# Antibody substitutions against a DUF4242 protein

The target was a bacterial DUF4242 domain-containing protein: MTGTDQSPLNRYLVETYWPGVTESQLVATTRRASNAAVMLTTQGTEIRCVHAMLVSKDEVSFCLFEADSEHTVAEACHDAGLRFDRILQVIQIEAPTM

The starting antibody Fv, numbered sequentially along each chain, was: VH: QVQLQQSGADLVRPGASVKLSCTASGFTSKNDDMHWVKQRPEQGLEWIGRIIPDSGSTKYAPKFQDKATLTADTSSNTAYLQLSSLTSEDTAVYYCGRNNALESWGQGTTLTVSS VL: DIVMTQSQKLMSTSVGDRVSITCKASQIIDDLLAWYQQKPGQSPKPLIYLATKLNTGVPDRFTGSGSGTDFTLTINNVQSDDLADYFCLQTLSLPYTFGAGTKLELK

A model of the two together, with the target as the first chain:
């Protein structure tokens, strides 16, 4: 008997133009985003906050989520107080291993 | 640069229901949320709740859980605040606001509940 | 609920002065604090988000400072156009809560 076929989660980058952003601010924001994702997961949705990246010179951050939908990512961002400009579904390509 | 246009002032009787609207124009994002705020001179500003129109997800302040219903029509970029079982305590100006930081505000809708 | 306290209800000032309006949260809210200006008969105008960041179109004589629980909106070189109510908003947790406001008037 096969169980429910679960598709792989999709990946989303949350882009934020954030003038004056510091690493410590992004760390705090990422912690809130991770906590929001955990709370949503306990409520039955599939989402996790994977990591964040800061492009210091452009004052732009990117938070990577794995989630069942863009709606779930938006929910987590609103719950975390993560202001965002775009939520972009992405395909992550691993560099080949020789 | 989102502009929010709210429905006009309304005068209603106690016990009735009313539905206030807020239409967004200009640049909008698919995942933005819309918030509603009540303002009375003696009580200040009170957050009612928010809706993410694209998903229909809503959250309410506990005080408004049984008073307010938030809905949206994405095809018209319009969010709605329905208030039920109106009393004089519901007399206020109601604002809509865009996103967590309430980056844009509507002009407000004055609701008067009078017998 | 997180209580936001603006201890000064009314402040009198003169054109050219520097004014500081305070807002205190009942618990740590990180930098999830916004400031608004409201003039009589108008809707609120966003001034500051994330405690320190200036909203588009807001003059740079407005500055926000603080983090955690204690926050300040500073208006440098007050202009007559700055006569308004000012209030803070926390957006860390639901329900979002506003300060009661500080009215700024000219002497």
């Amino acid at each position: 008997m096969t169980g429910t076929d679960q598709s792989p989660l999709n990946r989303y980058l949350v882009e934020t133009y954030w003038p004056g952003v510091t690493e410590s601010q992004l760390v705090a924001t990422t912690r809130r985003a991770s906590n929001a994702a955990v709370m949503l997961t306990t409520q039955g949705t599939e989402i996790r906050c994977v990591h964040a990246m800061l492009v210091s010179k452009d004052e732009v951050s990117f938070c990577l989520f794995e989630a069942d939908s863009e709606h779930t990512v938006a929910e987590a961002c609103h719950d975390a107080g993560l202001r965002f400009d775009r939520i972009l579904q992405v395909i992550q390509i691993e560099a080949p291993t020789m | 640069q989102v502009q929010l246009q709210q429905s006009g002032a309304d005068l209603v009787r106690p016990g009735a229901s009313v539905k206030l609207s807020c239409t967004a124009s200009g640049f909008t994002s698919k995942n933005d949320d819309m918030h509603w705020v009540k303002q009375r001179p003696e009580q200040g500003l009170e957050w009612i709740g928010r809706i993410i129109p694209d998903s229909g997800s809503t959250k309410y302040a506990p005080k408004f859980q049984d008073k307010a219903t938030l809905t949206a029509d994405t095809s018209s970029n319009t969010a709605y605040l329905q208030l039920s079982s109106l009393t004089s305590e519901d007399t206020a100006v109601y604002y809509c606001g865009r996103n967590n930081a309430l980056e844009s505000w509507g002009q407000g809708t004055t609701l008067t509940v009078s017998s | 609920d997180i209580v936001m306290t603006q201890s000064q209800k009314l402040m009198s000032t003169s054109v050219g002065d520097r004014v500081s309006i305070t807002c205190k949260a009942s618990q740590i809210i990180d930098d999830l604090l916004a400031w608004y200006q409201q003039k009589p008969g108008q809707s609120p105008k966003p001034l500051i988000y994330l405690a320190t960041k200036l909203n588009t179109g807001v003059p740079d004589r407005f500055t926000g400072s603080g983090s955690g629980t204690d926050f300040t909106l500073t208006i440098n070189n007050v202009q007559s156009d700055d006569l308004a109510d000012y209030f803070c908003l926390q957006t860390l947790s639901l329900p979002y809560t506003f300060g009661a406001g500080t009215k700024l008037e000219l002497k």

All structures and binding effects described here came from computational prediction, not from laboratory measurement.

## The acidic helix and the R32 side

Heavy-chain R50P was predicted to impair binding relative to the starting design, the first template. The CDR-H2 arginine had formed salt bridges with target E75 and D79, and with proline no reliable binding pose emerged. Lost charge pairing, a strained backbone or both could have been responsible.

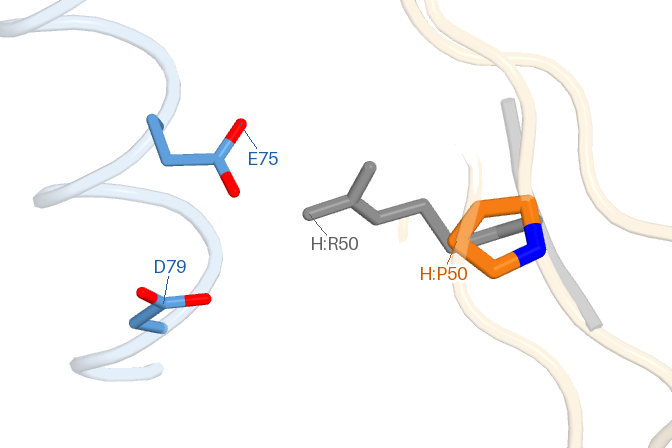
Heavy-chain R50P is laid onto the earlier pose near E75 and D79, with the old side chain gray, the new one orange and target residues blue. The close-ups each come from a single predicted structure, whose polar contacts are dashed; the text follows the consensus of the predictions, so the two can differ.

Light-chain L92F, in CDR-L3, was predicted to be helpful. Leucine had only grazed target R32 and D79, whereas phenylalanine rested against R32. A flat aromatic ring suits an arginine side chain, which probably explains the gain. This variant became the template.

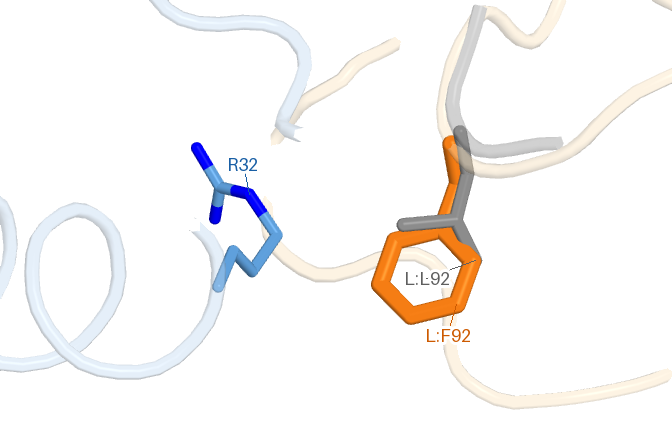
Light-chain L92F is shown with target R32.

Combining heavy-chain S55N with light-chain L50E was predicted to be very harmful. In the template, the CDR-H2 serine lay against target H71 and the CDR-L2 leucine against R83; the variant could not be placed with confidence. Glutamate might have been expected to suit R83, but it also removed a hydrophobic surface. Neither substitution could be blamed individually, and both were dropped.

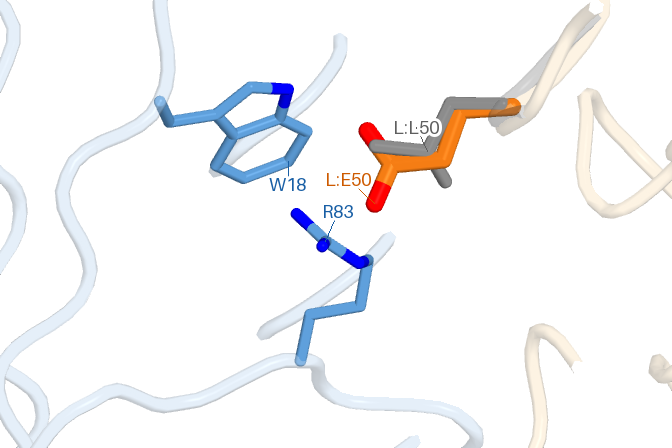
Light-chain L50E is laid onto the earlier pose near target W18 and R83.

Heavy-chain K59R was predicted to be harmless, though no improvement. The lysine paired with target D79, and arginine kept that salt bridge while also touching and pairing with E75. Exposed charge pairs compete with water, which may be why the extra reach gained nothing. The template kept lysine.

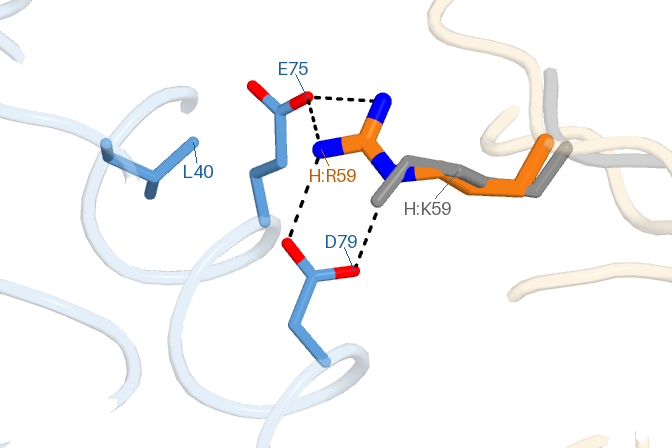
Heavy-chain K59R is shown with target L40, E75 and D79.

## CDR-H1 and CDR-L3 along the helix and strand

For heavy-chain D33T, the prediction was impaired binding. Aspartate had both touched target H78 and hydrogen-bonded to it. Threonine kept only the touch, and nearby heavy-chain N31 lost contact with target I87. Its branched side chain may have held the hydroxyl poorly for bonding to the histidine, and it was not retained.

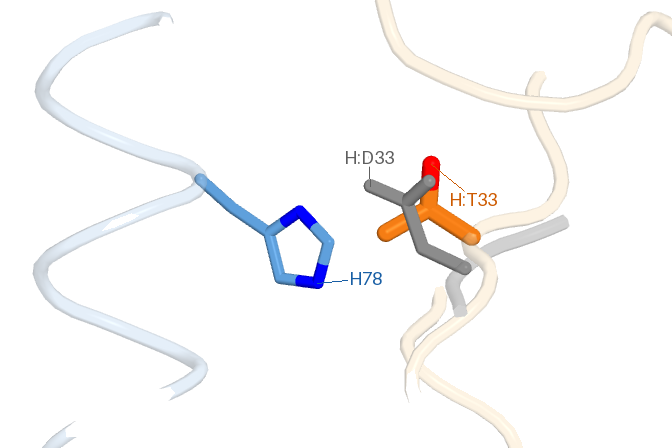
Heavy-chain D33T is shown with target H78.

Heavy-chain N31H was predicted to improve binding and gave the next template. Like asparagine, histidine hydrogen-bonded to target E70, lay against A74, F84 and I87, and bonded through its backbone to H78. It also pressed against E70, although heavy-chain K30 lost its salt bridge to that residue. The ring probably filled this partly hydrophobic patch better while preserving the polar contact.

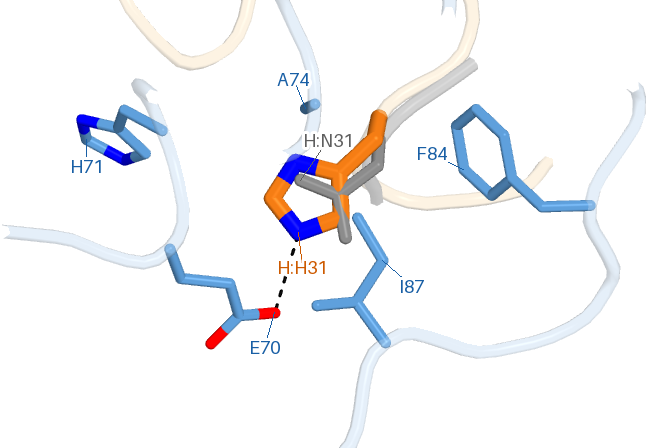
Heavy-chain N31H is shown with target E70, H71, A74, F84 and I87.

Together, heavy-chain S29N and light-chain L94Y were predicted to be helpful. Neither original residue had made a persistent target contact. The asparagine now hydrogen-bonded to the backbone of target D85, and the tyrosine leaned against D79 and hydrogen-bonded to it, while heavy-chain K59 lost its D79 salt bridge. Either new polar contact could have supplied the benefit. Both substitutions entered the template.

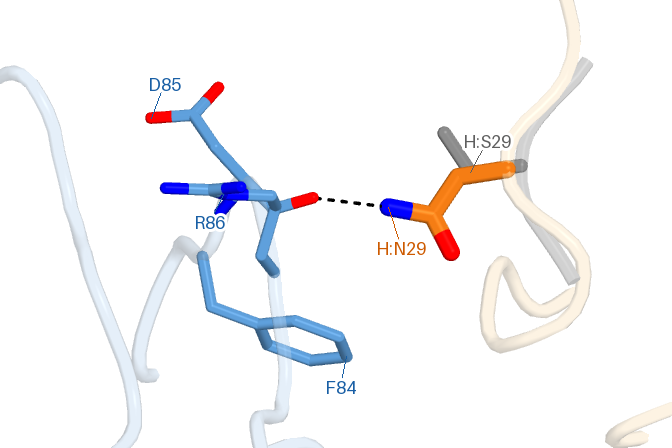
Heavy-chain S29N is shown with target F84, D85 and R86.

## Around H78, the G81 loop and R32

The CDR-H3 pair of heavy-chain N100V and A101D was predicted to be harmless, without advancing on the template. Asparagine had hydrogen-bonded to the side chain and backbone of target H78; valine instead nestled against H78, G81 and R83. Aspartate lay against R83 and formed a salt bridge where alanine had hardly reached. The gains may have offset the losses, and the pair was not adopted.

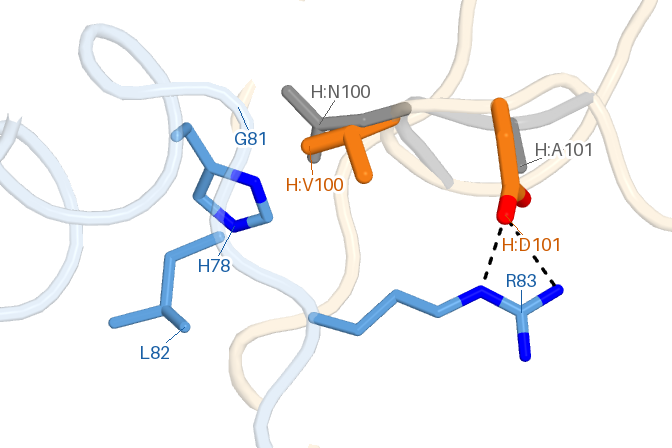
Heavy-chain N100V and A101D are shown with target H78, G81, L82 and R83.

Light-chain L32Y, in CDR-L1, was predicted to be harmful and was set aside. Tyrosine kept leucine's contact with target R32 and extended to G81. Hydrogen bonds appeared elsewhere, from heavy-chain N100 to the L82 backbone, the light-chain F92 backbone to R32, and light-chain Y94 to the H78 backbone. However, light-chain D30 lost its salt bridge with R32, suggesting that the bulkier ring disturbed a more valuable arrangement.

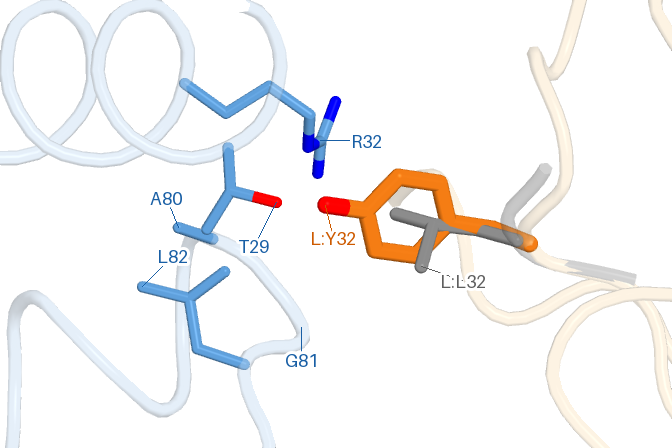
Light-chain L32Y is shown with target T29, R32, A80, G81 and L82.

Predicted binding was essentially unchanged by light-chain Y96R. The CDR-L3 tyrosine had just brushed target H78, and arginine hydrogen-bonded to its backbone. The cost of drawing a charge out of water may have cancelled that gain. Tyrosine stayed.

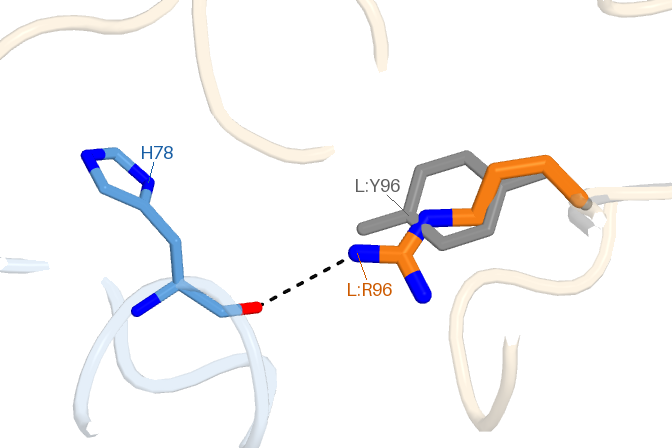
Light-chain Y96R is shown with target H78.

On its own, heavy-chain A101D was predicted to be neutral. It again replaced a marginal contact with a salt bridge to target R83. That arginine already had a partner in heavy-chain E103, so another acid perhaps added little. The template remained the same.

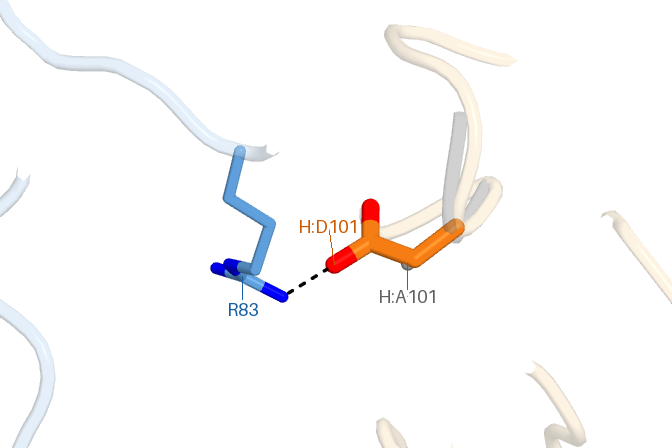
Heavy-chain A101D is shown with target R83.

Heavy-chain D33S together with N100V was predicted to be harmless but was not carried forward. Serine reproduced aspartate's hydrogen bond and close contact with target H78. Valine gave up asparagine's hydrogen bonds to H78 and sat against H78 and G81, apparently an even trade.

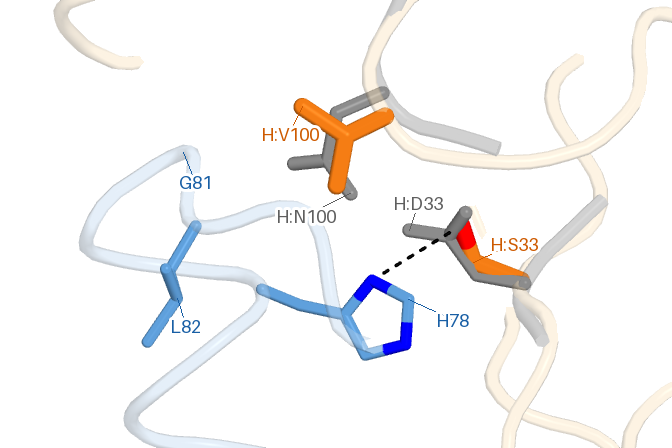
Heavy-chain D33S and N100V are shown with target H78, G81 and L82.

Heavy-chain N100V alone also left predicted binding about level with the template, which kept asparagine. The hydrogen bonds to target H78 disappeared, and valine touched only G81. Those bonds therefore seemed dispensable, at least with a small hydrophobic replacement.

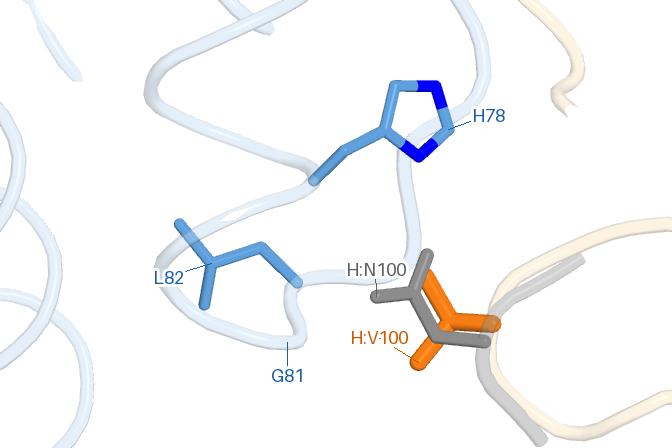
Heavy-chain N100V is shown with target H78, G81 and L82.

Heavy-chain I52R was predicted to impair binding severely and was discarded. The CDR-H2 isoleucine had fitted against target E75 and H78, and the variant yielded no dependable pose. Although the helix offered acidic partners, a long, charged arginine probably could not fit where a compact hydrophobic group had sat.

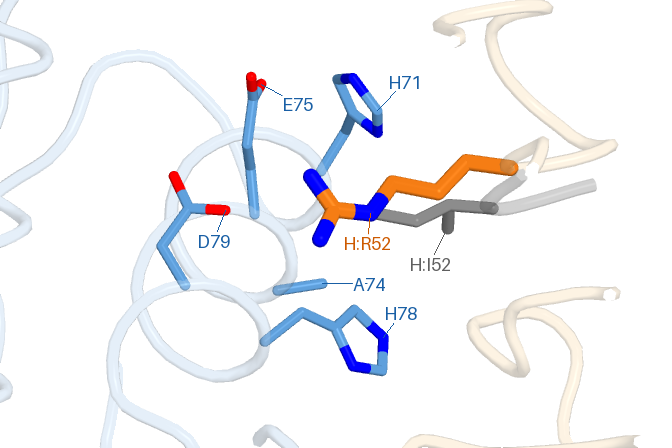
Heavy-chain I52R is shown with target H71, A74, E75, H78 and D79.

By itself, heavy-chain D33S was predicted to be harmless, and the template kept aspartate. Serine again touched target H78 and hydrogen-bonded to it. Set beside the threonine variant, this suggested that the position needed a well-placed hydrogen bond more than a negative charge.

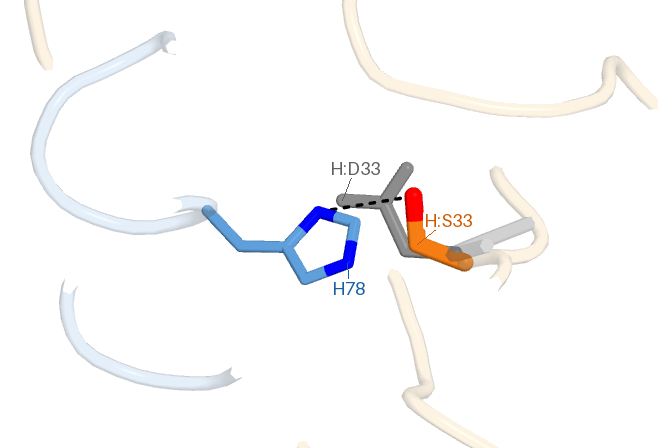
Heavy-chain D33S is shown with target H78.

Light-chain L32K was predicted to be very harmful and was not kept. Lysine abandoned leucine's contact with target R32 and only skimmed T29, A80 and G81. Heavy-chain D54 gained contact with H71, and light-chain F92 and Y94 gained the same hydrogen bonds as in the L32Y variant. Once more, though, light-chain D30 lost its R32 salt bridge. Placing a positive charge beside the arginine probably compounded that loss.

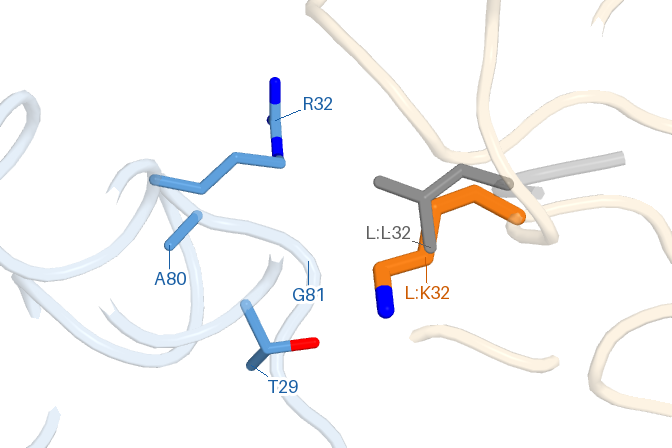
Light-chain L32K is shown with target T29, R32, A80 and G81.

Heavy-chain D32Y made no clear difference to predicted binding and was left out. Both residues made only glancing contact with target H78, so this CDR-H1 side chain seemed peripheral. A new hydrogen bond from heavy-chain N29 to the target F84 backbone brought no evident benefit.

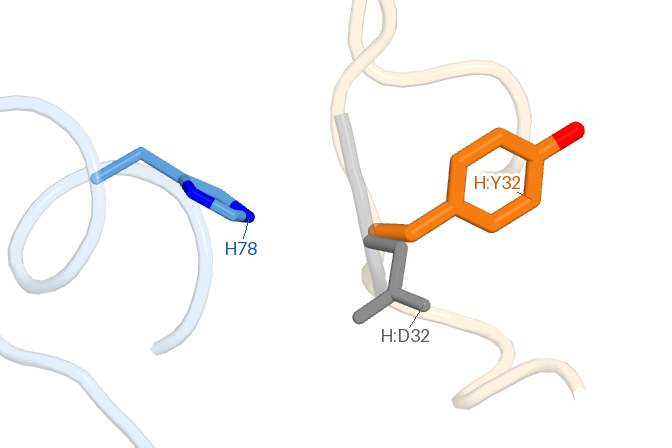
Heavy-chain D32Y is shown with target H78.

## The whole interface

The best design carried heavy-chain S29N and N31H and light-chain L92F and L94Y. It was predicted to bind far better than the start, with a confidently modelled interface.

Its sequence was: VH: QVQLQQSGADLVRPGASVKLSCTASGFTNKHDDMHWVKQRPEQGLEWIGRIIPDSGSTKYAPKFQDKATLTADTSSNTAYLQLSSLTSEDTAVYYCGRNNALESWGQGTTLTVSS VL: DIVMTQSQKLMSTSVGDRVSITCKASQIIDDLLAWYQQKPGQSPKPLIYLATKLNTGVPDRFTGSGSGTDFTLTINNVQSDDLADYFCLQTFSYPYTFGAGTKLELK

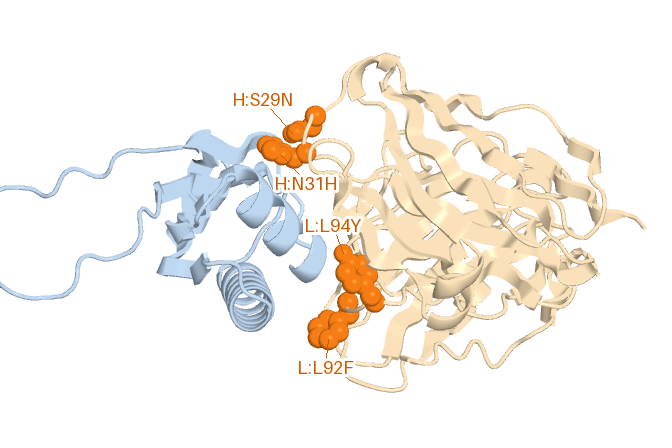
The final complex is shown with the target pale blue, the binder pale orange and the side chains that differ from the start as orange spheres.

Along the target helix from E70 to D79, the predictions favored heavy-chain histidine at 31 against E70, A74, F84 and I87, compact hydrophobic I52 against E75 and H78, and R50 paired with D79. Heavy-chain position 33 needed a hydrogen bond to H78, from aspartate or serine, while position 100 accepted asparagine or valine. Heavy-chain N29 and light-chain Y94 were favored as a pair, reaching the D85 backbone and D79.

Around target R32, the predictions favored an aromatic ring at light-chain 92, leucine at 32 and an intact salt bridge from D30. They argued against tyrosine or lysine at light-chain 32, against heavy-chain R50P, I52R and D33T, and against combining heavy-chain S55N with light-chain L50E. Extra salt bridges to E75 or R83 offered no predicted advantage: a close fit that preserved the contacts around H78 and R32 appeared to matter more than added charge.